A binder for this site on the PfpI family intracellular protease from Ignicoccus has to satisfy a chemically mixed surface. Aromatic and aliphatic side chains, which favor burial, lie beside charged groups, which give up their water only at a cost. The problem is to decide where the binder should offer hydrocarbon and where it should offer a polar partner.

Target sequence: MRAVILVGPMVDEYEVVVPYSLFKAYGFEVDIASFKAGEEVVGKRGVKLELVPNKSFSELKADEYDAVIIAGGYAPDKVRRDENVKRFVREMYEKGKLVLSICHGGWVLISAGVAKGKKVTGSKGIWDDLRNAGAEPVDEPLVIDGNVVSVKTWREFDHLIKNFDKVLKAIKGTSG

Starting binder: MKKREELKKEYRKKGKKIILKAVKFMRDKGDDDDDDDPEKVTRKIVAALQKIIEDFIKEVKKLRKDD

Co-folded model of the target and the binder:
């Protein structure tokens, strides 16, 4: 099984490294994707990520992945603008694959057109945006709505970890 | 076949516990910057988690090779 984490400048480092570790522990191959492959990313905490992107957004193909993880911080404000990201996330959603949004990652859900009609959590800073896009922001640490799963922030990752088997079953299917 | 699946399940459970402990440590220290450089604290946490997971993956590969 393969997963990809979408990152960009000013990403929350914790929202990259913890999901990376969790998916690897479950036997996933995990890619890191950004605007340019091979280019180091500095997160919002000033840390240069050792997990250097090995994929560019332009090379992402939904058929090659079972899960997409949208890390938060400030990065989603720029990541959401990328036409390849919008297409990839929408295709992942339409194919019933896991779409996992963390913190401000919901901005990408909005821009990809997959938030409408969904119950979503995340940073309170995006809740008006979620509501105006036709989603229902929910004040819960973890929200599972079909194949769209959301977590408030890294602070609530205990809920994601404890319920990860349930999160993976929410996809109802696996790519071989 | 059964023993192999039970071992994989046990390693996943162990990996989850380790990651959960790291998250609890991050919640206690991740925003604490009074005496420490936040970048330095973050580097230590990231490095510790990566090492723990690398060691865990290495053990899983041994089990697959021995089959």
């Amino acid at each position: 099984m393969r997963a990809v984490i979408l990152v960009g400048p000013m990403v929350d480092e914790y929202e990259v490294v913890v999901p990376y570790s969790l998916f690897k522990a479950y036997g996933f191959e995990v890619d890191i994707a950004s605007f340019k492959a091979g280019e180091e990313v500095v997160g919002k905490r000033g840390v240069k990520l050792e997990l250097v992107p090995n994929k560019s957004f332009s090379e992402l193909k939904a058929d090659e992945y079972d899960a997409v993880i949208i890390a938060g911080g400030y990065a989603p404000d720029k990541v959401r603008r990328d036409e390849n990201v919008k297409r990839f996330v929408r295709e992942m959603y339409e194919k019933g694959k896991l779409v996992l949004s963390i913190c401000h990652g919901g901005w990408v859900l909005i821009s990809a057109g997959v938030a409408k009609g969904k119950k979503v959590t995340g940073s309170k800073g995006i809740w008006d945006d979620l509501r105006n896009a036709g989603a229902e922001p929910v004040d819960e640490p973890l929200v599972i709505d079909g194949n769209v799963v959301s977590v408030k922030t890294w602070r609530e990752f205990d809920h994601l970890i404890k319920n990860f088997d349930k999160v993976l079953k929410a996809i109802k299917g696996t790519s071989g | 076949m059964k023993k192999r699946e039970e071992l994989k399940k046990e390693y996943r459970k162990k990996g989850k516990k380790i990651i959960l402990k790291a998250v609890k440590f991050m919640r206690d220290k991740g925003d604490d910057d009074d005496d420490d450089d936040p970048e330095k604290v973050t580097r230590k946490i990231v490095a510790a988690l990566q090492k723990i997971i690398e060691d865990f993956i290495k053990e899983v590969k041994k089990l697959r090779k021995d089959d």

The starting design, a 67-residue minibinder, lays two helices against the target. Each trial makes one or more swaps in the current lead, the best design so far. All structures are computed, and every effect comes from comparing modelled interfaces rather than from measurement.

The first trial swaps Met26 to Glu and Arg43 to Met. Met26, in the binder's first helix, rests on target Tyr14, Val18 and Trp154, while Arg43, in the second, lies against target Val47. What the pair is predicted to do to binding is weaken it greatly. The variant has no reliable placement, so its contacts are unknown. A carboxylate among hydrophobic side chains is a plausible cause, though neither swap is isolated.

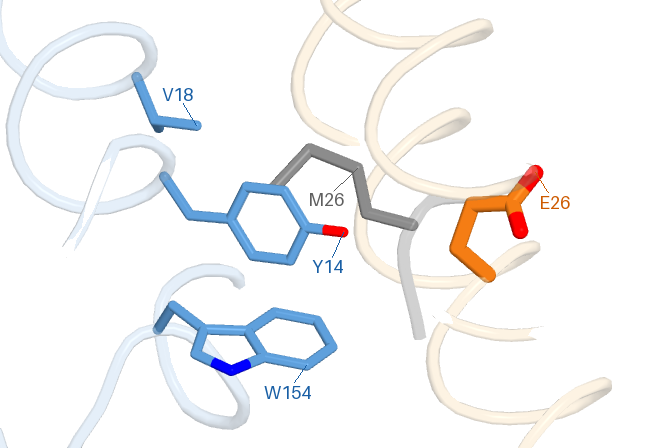
Met26 to Glu beside target Tyr14, Val18 and Trp154, with the old side chain gray, the new one orange and target residues blue. In every panel, a dashed line is a polar contact in that particular model; the text counts only contacts that most of the models share.

Next come Lys16 to Tyr, Thr42 to Phe and Ile45 to Trp. Lys16 hydrogen-bonds to target Tyr26 and touches Ile161. Thr42 hydrogen-bonds to target Tyr14 and meets Arg45 and Val47, and binder Ile45 also leans on Tyr14. When introduced into this binder, these swaps severely impair predicted binding. The model cannot settle on an arrangement. Two large rings may crowd Tyr14, and Phe cannot replace the threonine's hydrogen bond.

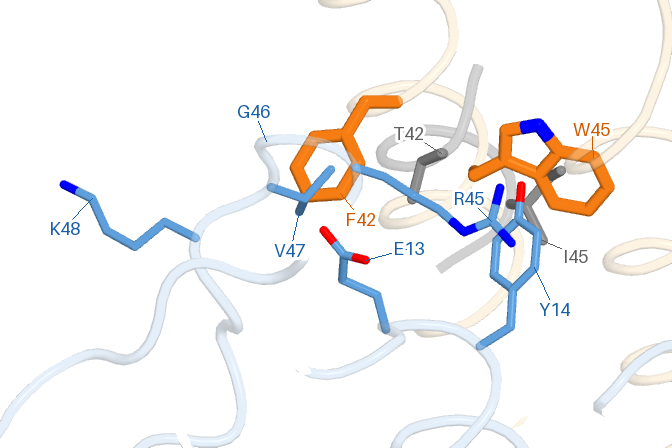
Thr42 to Phe and Ile45 to Trp, overlaid on the earlier design's pose, near target Tyr14, Arg45 and Val47.

Another trial combines Val23 to Ala, Glu39 to Asp and Leu49 to Phe. Val23 touches target Val18 and Phe157, Glu39 touches target Gly46, and Leu49 covers target Val17 and Val18. This variant is predicted to show weaker binding than the current lead. Its position is uncertain, so poor fit from shrinking one hydrophobic residue and enlarging another is only a guess.

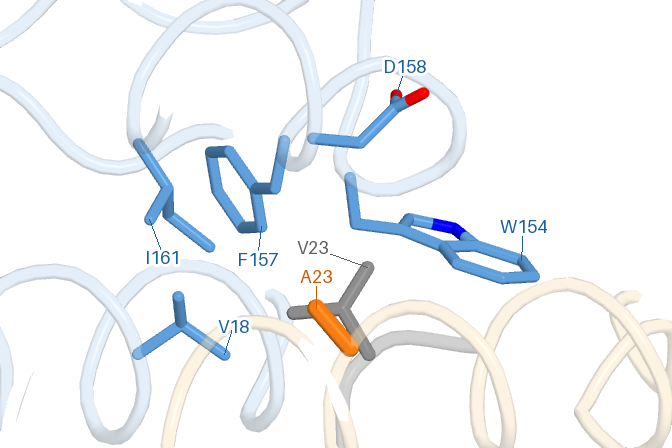
Val23 to Ala near target Val18, Trp154 and Phe157.

Arg12 to His, Met26 to Val and Ile45 to Val shorten three side chains. Arg12 lies on target Tyr26, and the other two share target Tyr14. The predicted effect is to weaken binding. Again no dependable structure emerges. The replacements may not reach their partners, and valine also suits a helix less well than methionine.

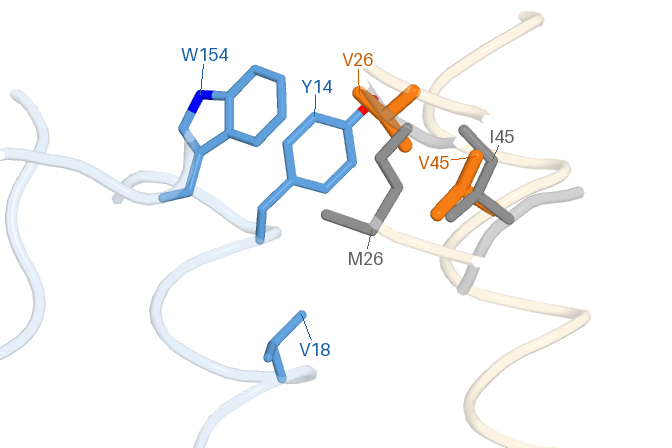
Met26 to Val and Ile45 to Val beside target Tyr14, Val18 and Trp154.

Ile19 to Gln is paired with Thr42 to Ala. Ile19 nestles against target Ser21, Leu22 and Ile161, while Thr42 offers its hydroxyl to target Tyr14. Introduced together, the swaps are expected to impair binding sharply. The docking is too uncertain to read, but an amide in a largely nonpolar spot and a missing hydroxyl could each contribute. The starting design remains the current lead.

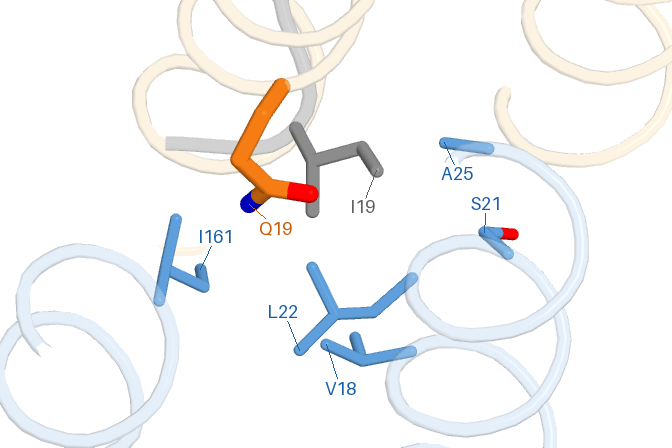
Ile19 to Gln, overlaid on the earlier design's pose, near target Ser21, Leu22 and Ile161.

The next swaps are Gly15 to Val, Gly30 to Asp and Glu39 to Lys. Neither glycine, both in the first helix, keeps contact with the target, and Glu39 sits against target Gly46. The variant is predicted to bind more strongly than the current lead. Val15 grazes target Ala25, Asp30 meets target Trp154 and forms a salt bridge with Arg155, and Lys39 hydrogen-bonds to the backbone of Gly46. Binder Arg12 also gains a hydrogen bond to the Ala25 backbone, though Ile19 loses target Leu22. The new polar pairs probably help, and replacing flexible glycines may steady the helix, but the credit is shared. All three swaps are carried forward.

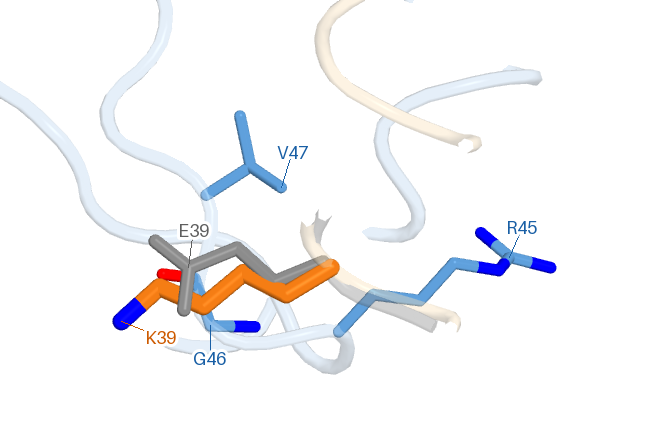
Glu39 to Lys beside target Arg45, Gly46 and Val47.

Ile19 to Leu and Arg43 to Lys follow. Ile19 now touches target Ser21 and Ile161, and Arg43 still lies on target Val47. What these swaps do to modelled binding is strengthen it. Leu19 keeps Ser21 and trades Ile161 for Leu22, while Lys43 stays on Val47. Binder Val15 settles onto target Ala25, but Val23 loses target Val18 and Lys39 loses its hydrogen bond. With gains and losses so mixed, the contacts offer no clear explanation, although leucine's different branching may fit better. Both swaps join the current lead.

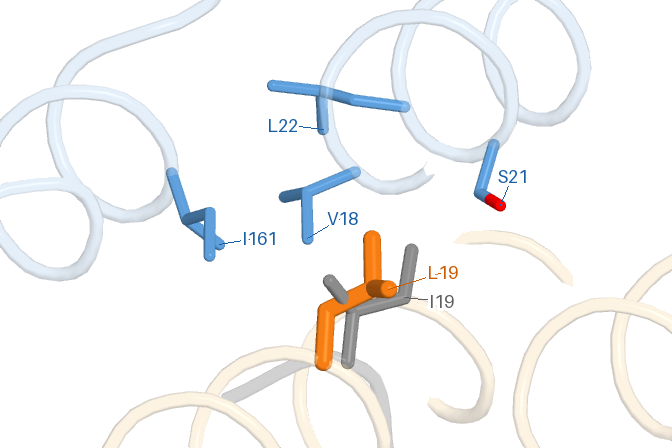
Ile19 to Leu among target Val18, Ser21, Leu22 and Ile161.

Gln50 to Leu is tried alone. This second-helix glutamine touches only the target's Glu50. When introduced into this binder, the leucine improves predicted binding. It retains that contact and adds target Val17, Tyr20 and Leu51. A nonpolar side chain apparently covers a hydrophobic patch that the amide leaves unused. The swap is carried forward.

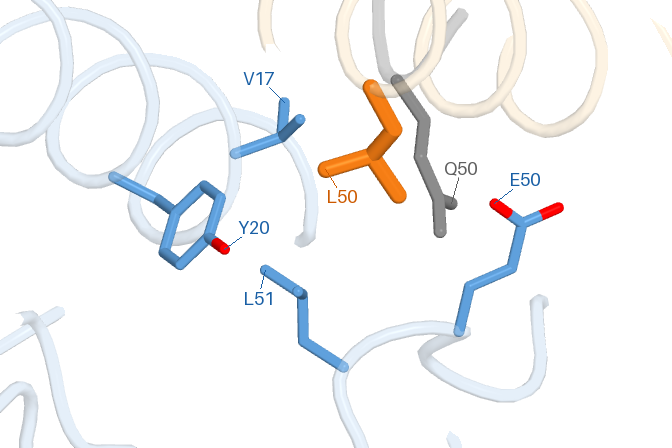
Gln50 to Leu facing target Val17, Tyr20, Glu50 and Leu51.

Met26 to Gln is also a single swap. In the current lead, the methionine lies against target Tyr14 and Trp154. The Gln26 variant is expected to show weaker binding. Glutamine touches both rings and even hydrogen-bonds to Tyr14, but that bond probably fails to repay the cost of stripping water from an amide. Methionine's long, nonpolar chain seems a better match, consistent with the earlier Glu and Val variants.

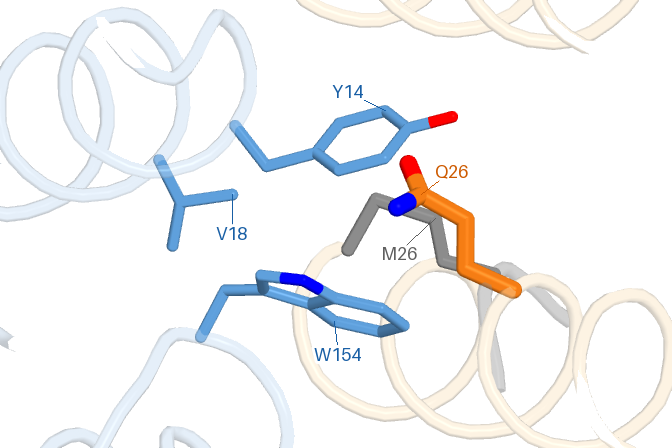
Met26 to Gln near target Tyr14, Val18 and Trp154.

Lys16 to Leu is then combined with Met26 to Gln. Lys16 touches target Tyr26 and Ile161, hydrogen-bonding to the former and to the latter's backbone, while Met26 contacts its two aromatic rings. What the combination does to modelled binding is weaken it. Leu16 keeps both neighbors but neither hydrogen bond, and Gln26 stays against the rings. Since Gln26 is unfavorable alone, the cost of Leu16 remains unclear.

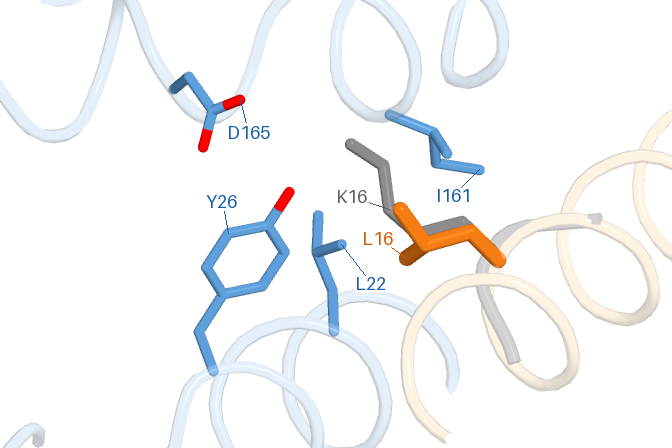
Lys16 to Leu near target Tyr26, Ile161 and Asp165.

Phe56 to Leu alters a second-helix residue that rests on target Ala25. Introduced into the current lead, it is predicted to impair binding. Leu56 holds no lasting contact, and nearby binder Ile53 loses target Lys24. The ring probably supplies reach that leucine lacks.

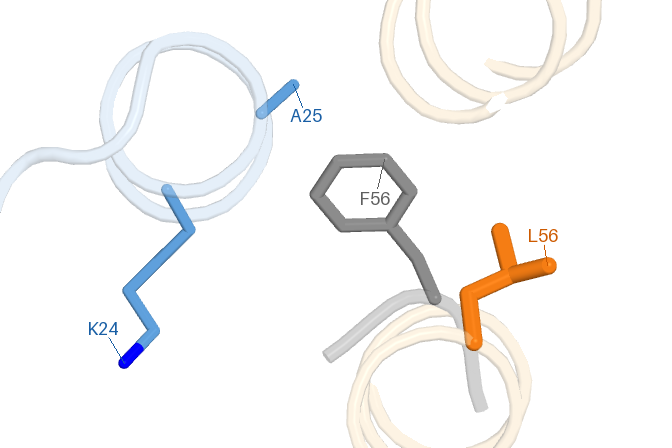
Phe56 to Leu beside target Lys24 and Ala25.

The next trial makes Met26 to Gln, Val46 to Ser and Phe56 to Tyr. The old residues touch, respectively, the target's Tyr14 and Trp154, its Val17, and its Ala25. This variant is predicted to bind more weakly than the current lead. All those contacts persist, and Tyr56 adds a hydrogen bond to the Ala25 backbone. Gln26 could account for the loss, perhaps with polar Ser46, so tyrosine itself cannot be judged.

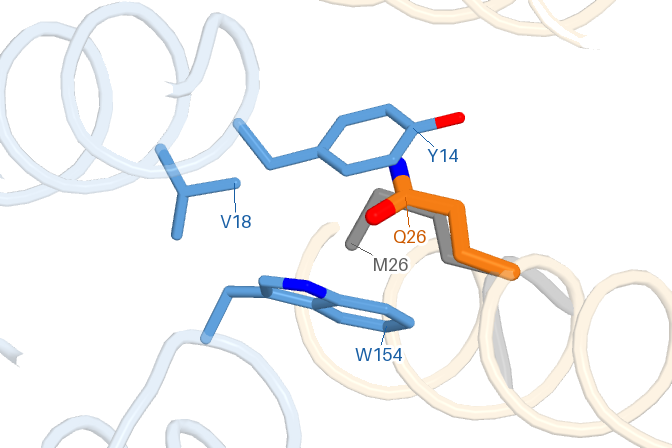
Met26 to Gln with target Tyr14, Val18 and Trp154.

Ala47 to Ile accompanies Met26 to Gln. Ala47 only brushes target Glu50, whereas Met26 lies on the aromatic pair. The expected effect is to weaken binding. Ile47 finds no stable partner, and Gln26 keeps its ring contacts. The added hydrocarbon seemingly covers nothing that could offset the glutamine.

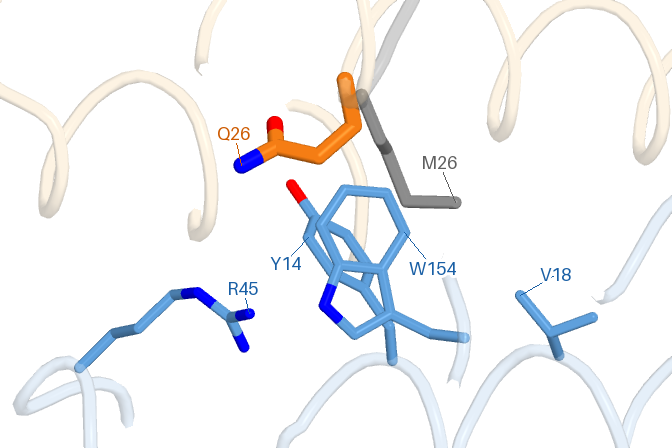
Met26 to Gln near target Tyr14, Arg45 and Trp154.

Val23 to Leu, Met26 to Gln and Lys62 to Arg come together. Val23 touches target Phe157, Met26 sits one helical turn away on target Tyr14 and Trp154, and Lys62 is off the interface. When introduced into this binder, the set greatly impairs predicted binding. Leu23 reaches Trp154 as well as Phe157, Gln26 hydrogen-bonds to Tyr14, and Arg62 makes no lasting contact. The loss exceeds that of Gln26 alone despite added contacts, so Leu23 may crowd the site, though this is not isolated.

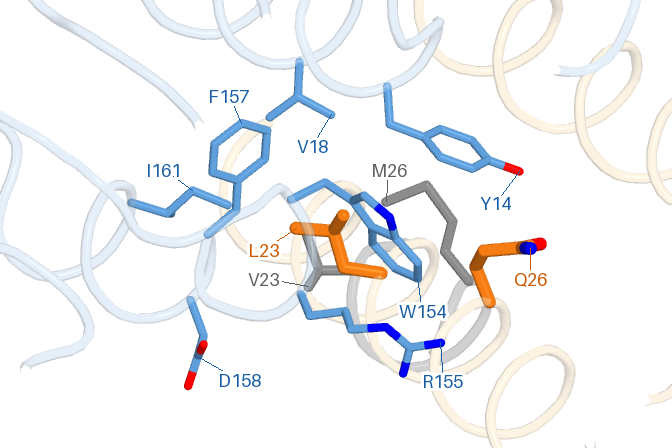
Val23 to Leu and Met26 to Gln near target Tyr14, Trp154 and Phe157.

Another set is Val23 to Tyr, Arg27 to Gln and Asp31 to Leu. Val23 meets target Phe157. Arg27 lies along target Trp154 and Arg155, hydrogen-bonds to the Arg155 backbone and forms a salt bridge with Asp158, while Asp31 pairs with Arg155. The variant is expected to show much weaker binding. Tyr23 hydrogen-bonds to Asp158 and the Arg155 backbone, and Gln27 keeps its backbone bond, but Leu31 scarcely reaches Arg155 and both salt bridges disappear. Farther along the helix, binder Arg12 and Lys16 lose their backbone hydrogen bonds, and Lys16 pairs with target Asp165. Lost charge pairs and a helix nudged by the large ring are both plausible causes.

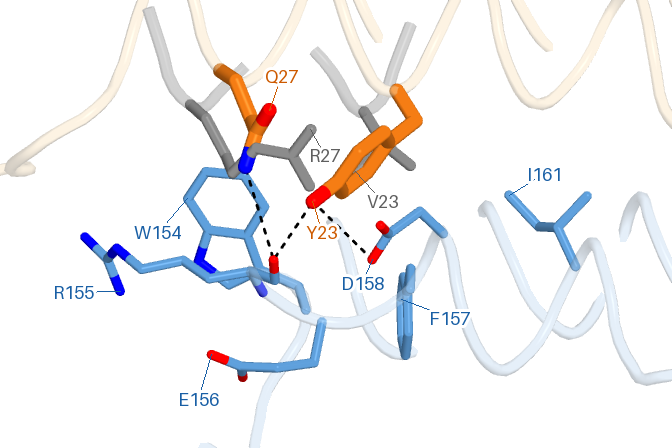
Val23 to Tyr and Arg27 to Gln near target Arg155, Phe157 and Asp158.

Phe25 to Ile, Met26 to Gln and Arg64 to Lys are tried next. Of these binder residues, only Met26 steadily touches the target, at Tyr14 and Trp154. What the swaps are predicted to do is weaken binding. Gln26 still meets both rings, and Ile25 and Lys64 remain off the interface, so the glutamine is the simplest explanation.

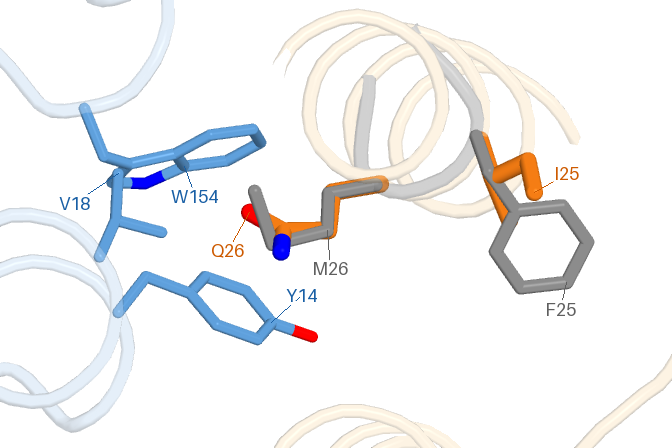
Met26 to Gln and Phe25 to Ile, with target Tyr14, Val18 and Trp154.

Val23 to Asn replaces the residue against target Phe157 with a polar one of similar size. When introduced into this binder, it has essentially no effect on predicted binding. Asn23 gives up Phe157 but makes backbone hydrogen bonds with target Trp154 and Asp158, and binder Met26 regains target Val18. These gains appear to balance the loss, suggesting that size matters more here than polarity. The current lead keeps valine.

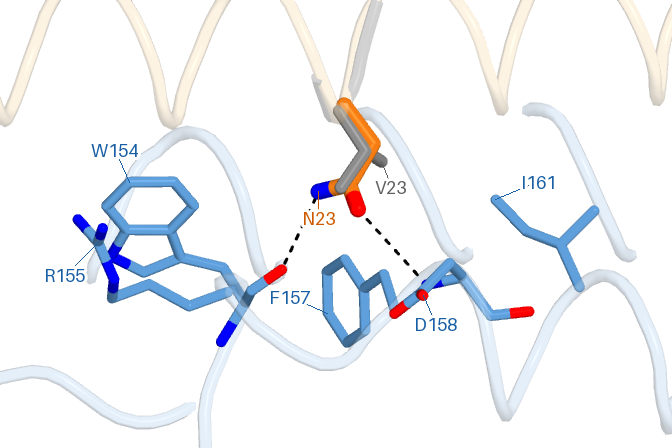
Val23 to Asn near target Trp154, Phe157 and Asp158.

Lys16 to Tyr is paired with Leu19 to Gln. Lys16 hydrogen-bonds to target Tyr26 and the Ile161 backbone, and Leu19 rests on target Ser21 and Leu22. This variant is predicted to bind far more weakly than the current lead. Tyr16 touches target Ile161 and Lys162 without either hydrogen bond, and Gln19 merely grazes target Val18 and Ile161. Binder Val15 and Val23 lose their contacts too. The first helix probably seats less well, though the blame cannot be divided.

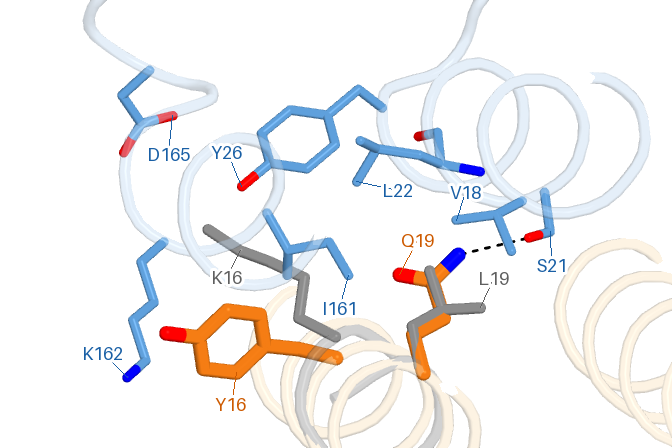
Leu19 to Gln and Lys16 to Tyr near target Ser21, Leu22, Tyr26 and Ile161.

The best design overall carries Gly15 to Val, Ile19 to Leu, Gly30 to Asp, Glu39 to Lys, Arg43 to Lys and Gln50 to Leu. Its interface is modelled with confidence, and it is predicted to bind far more strongly than the starting design.

Final binder: MKKREELKKEYRKKVKKILLKAVKFMRDKDDDDDDDDPKKVTKKIVAALLKIIEDFIKEVKKLRKDD

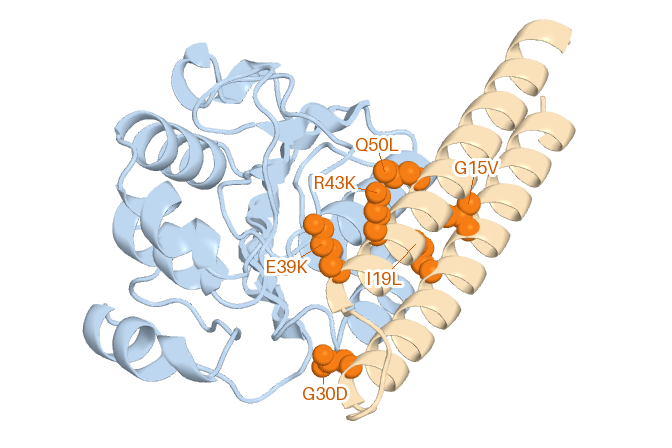
The final complex, with the target pale blue, the binder pale orange and side chains that differ from the start as orange spheres.

For this target, the predictions favor well-fitted hydrophobic side chains flanked by polar partners. The clearest evidence, from single swaps, supports methionine at binder position 26 against target Tyr14 and Trp154, leucine at 50 on the patch of target Val17, Tyr20 and Leu51, and an aromatic ring at 56 over target Ala25. Binder position 23 accepts a compact residue, either valine or asparagine.

Combined swaps suggest the rest with less certainty. They favor leucine at binder position 19 against target Leu22, lysine at 16 to hydrogen-bond with target Tyr26 and the Ile161 backbone, and threonine at 42 to hydrogen-bond with target Tyr14. Binder Arg27 complements target Asp158, and binder Asp30 and Asp31 complement target Arg155. The predictions argue against glutamine at binder positions 19 and 26, added bulk at 23, 42 and 45, and giving up those salt bridges. They also caution that an extra hydrogen bond may not pay for itself where it displaces good hydrophobic packing.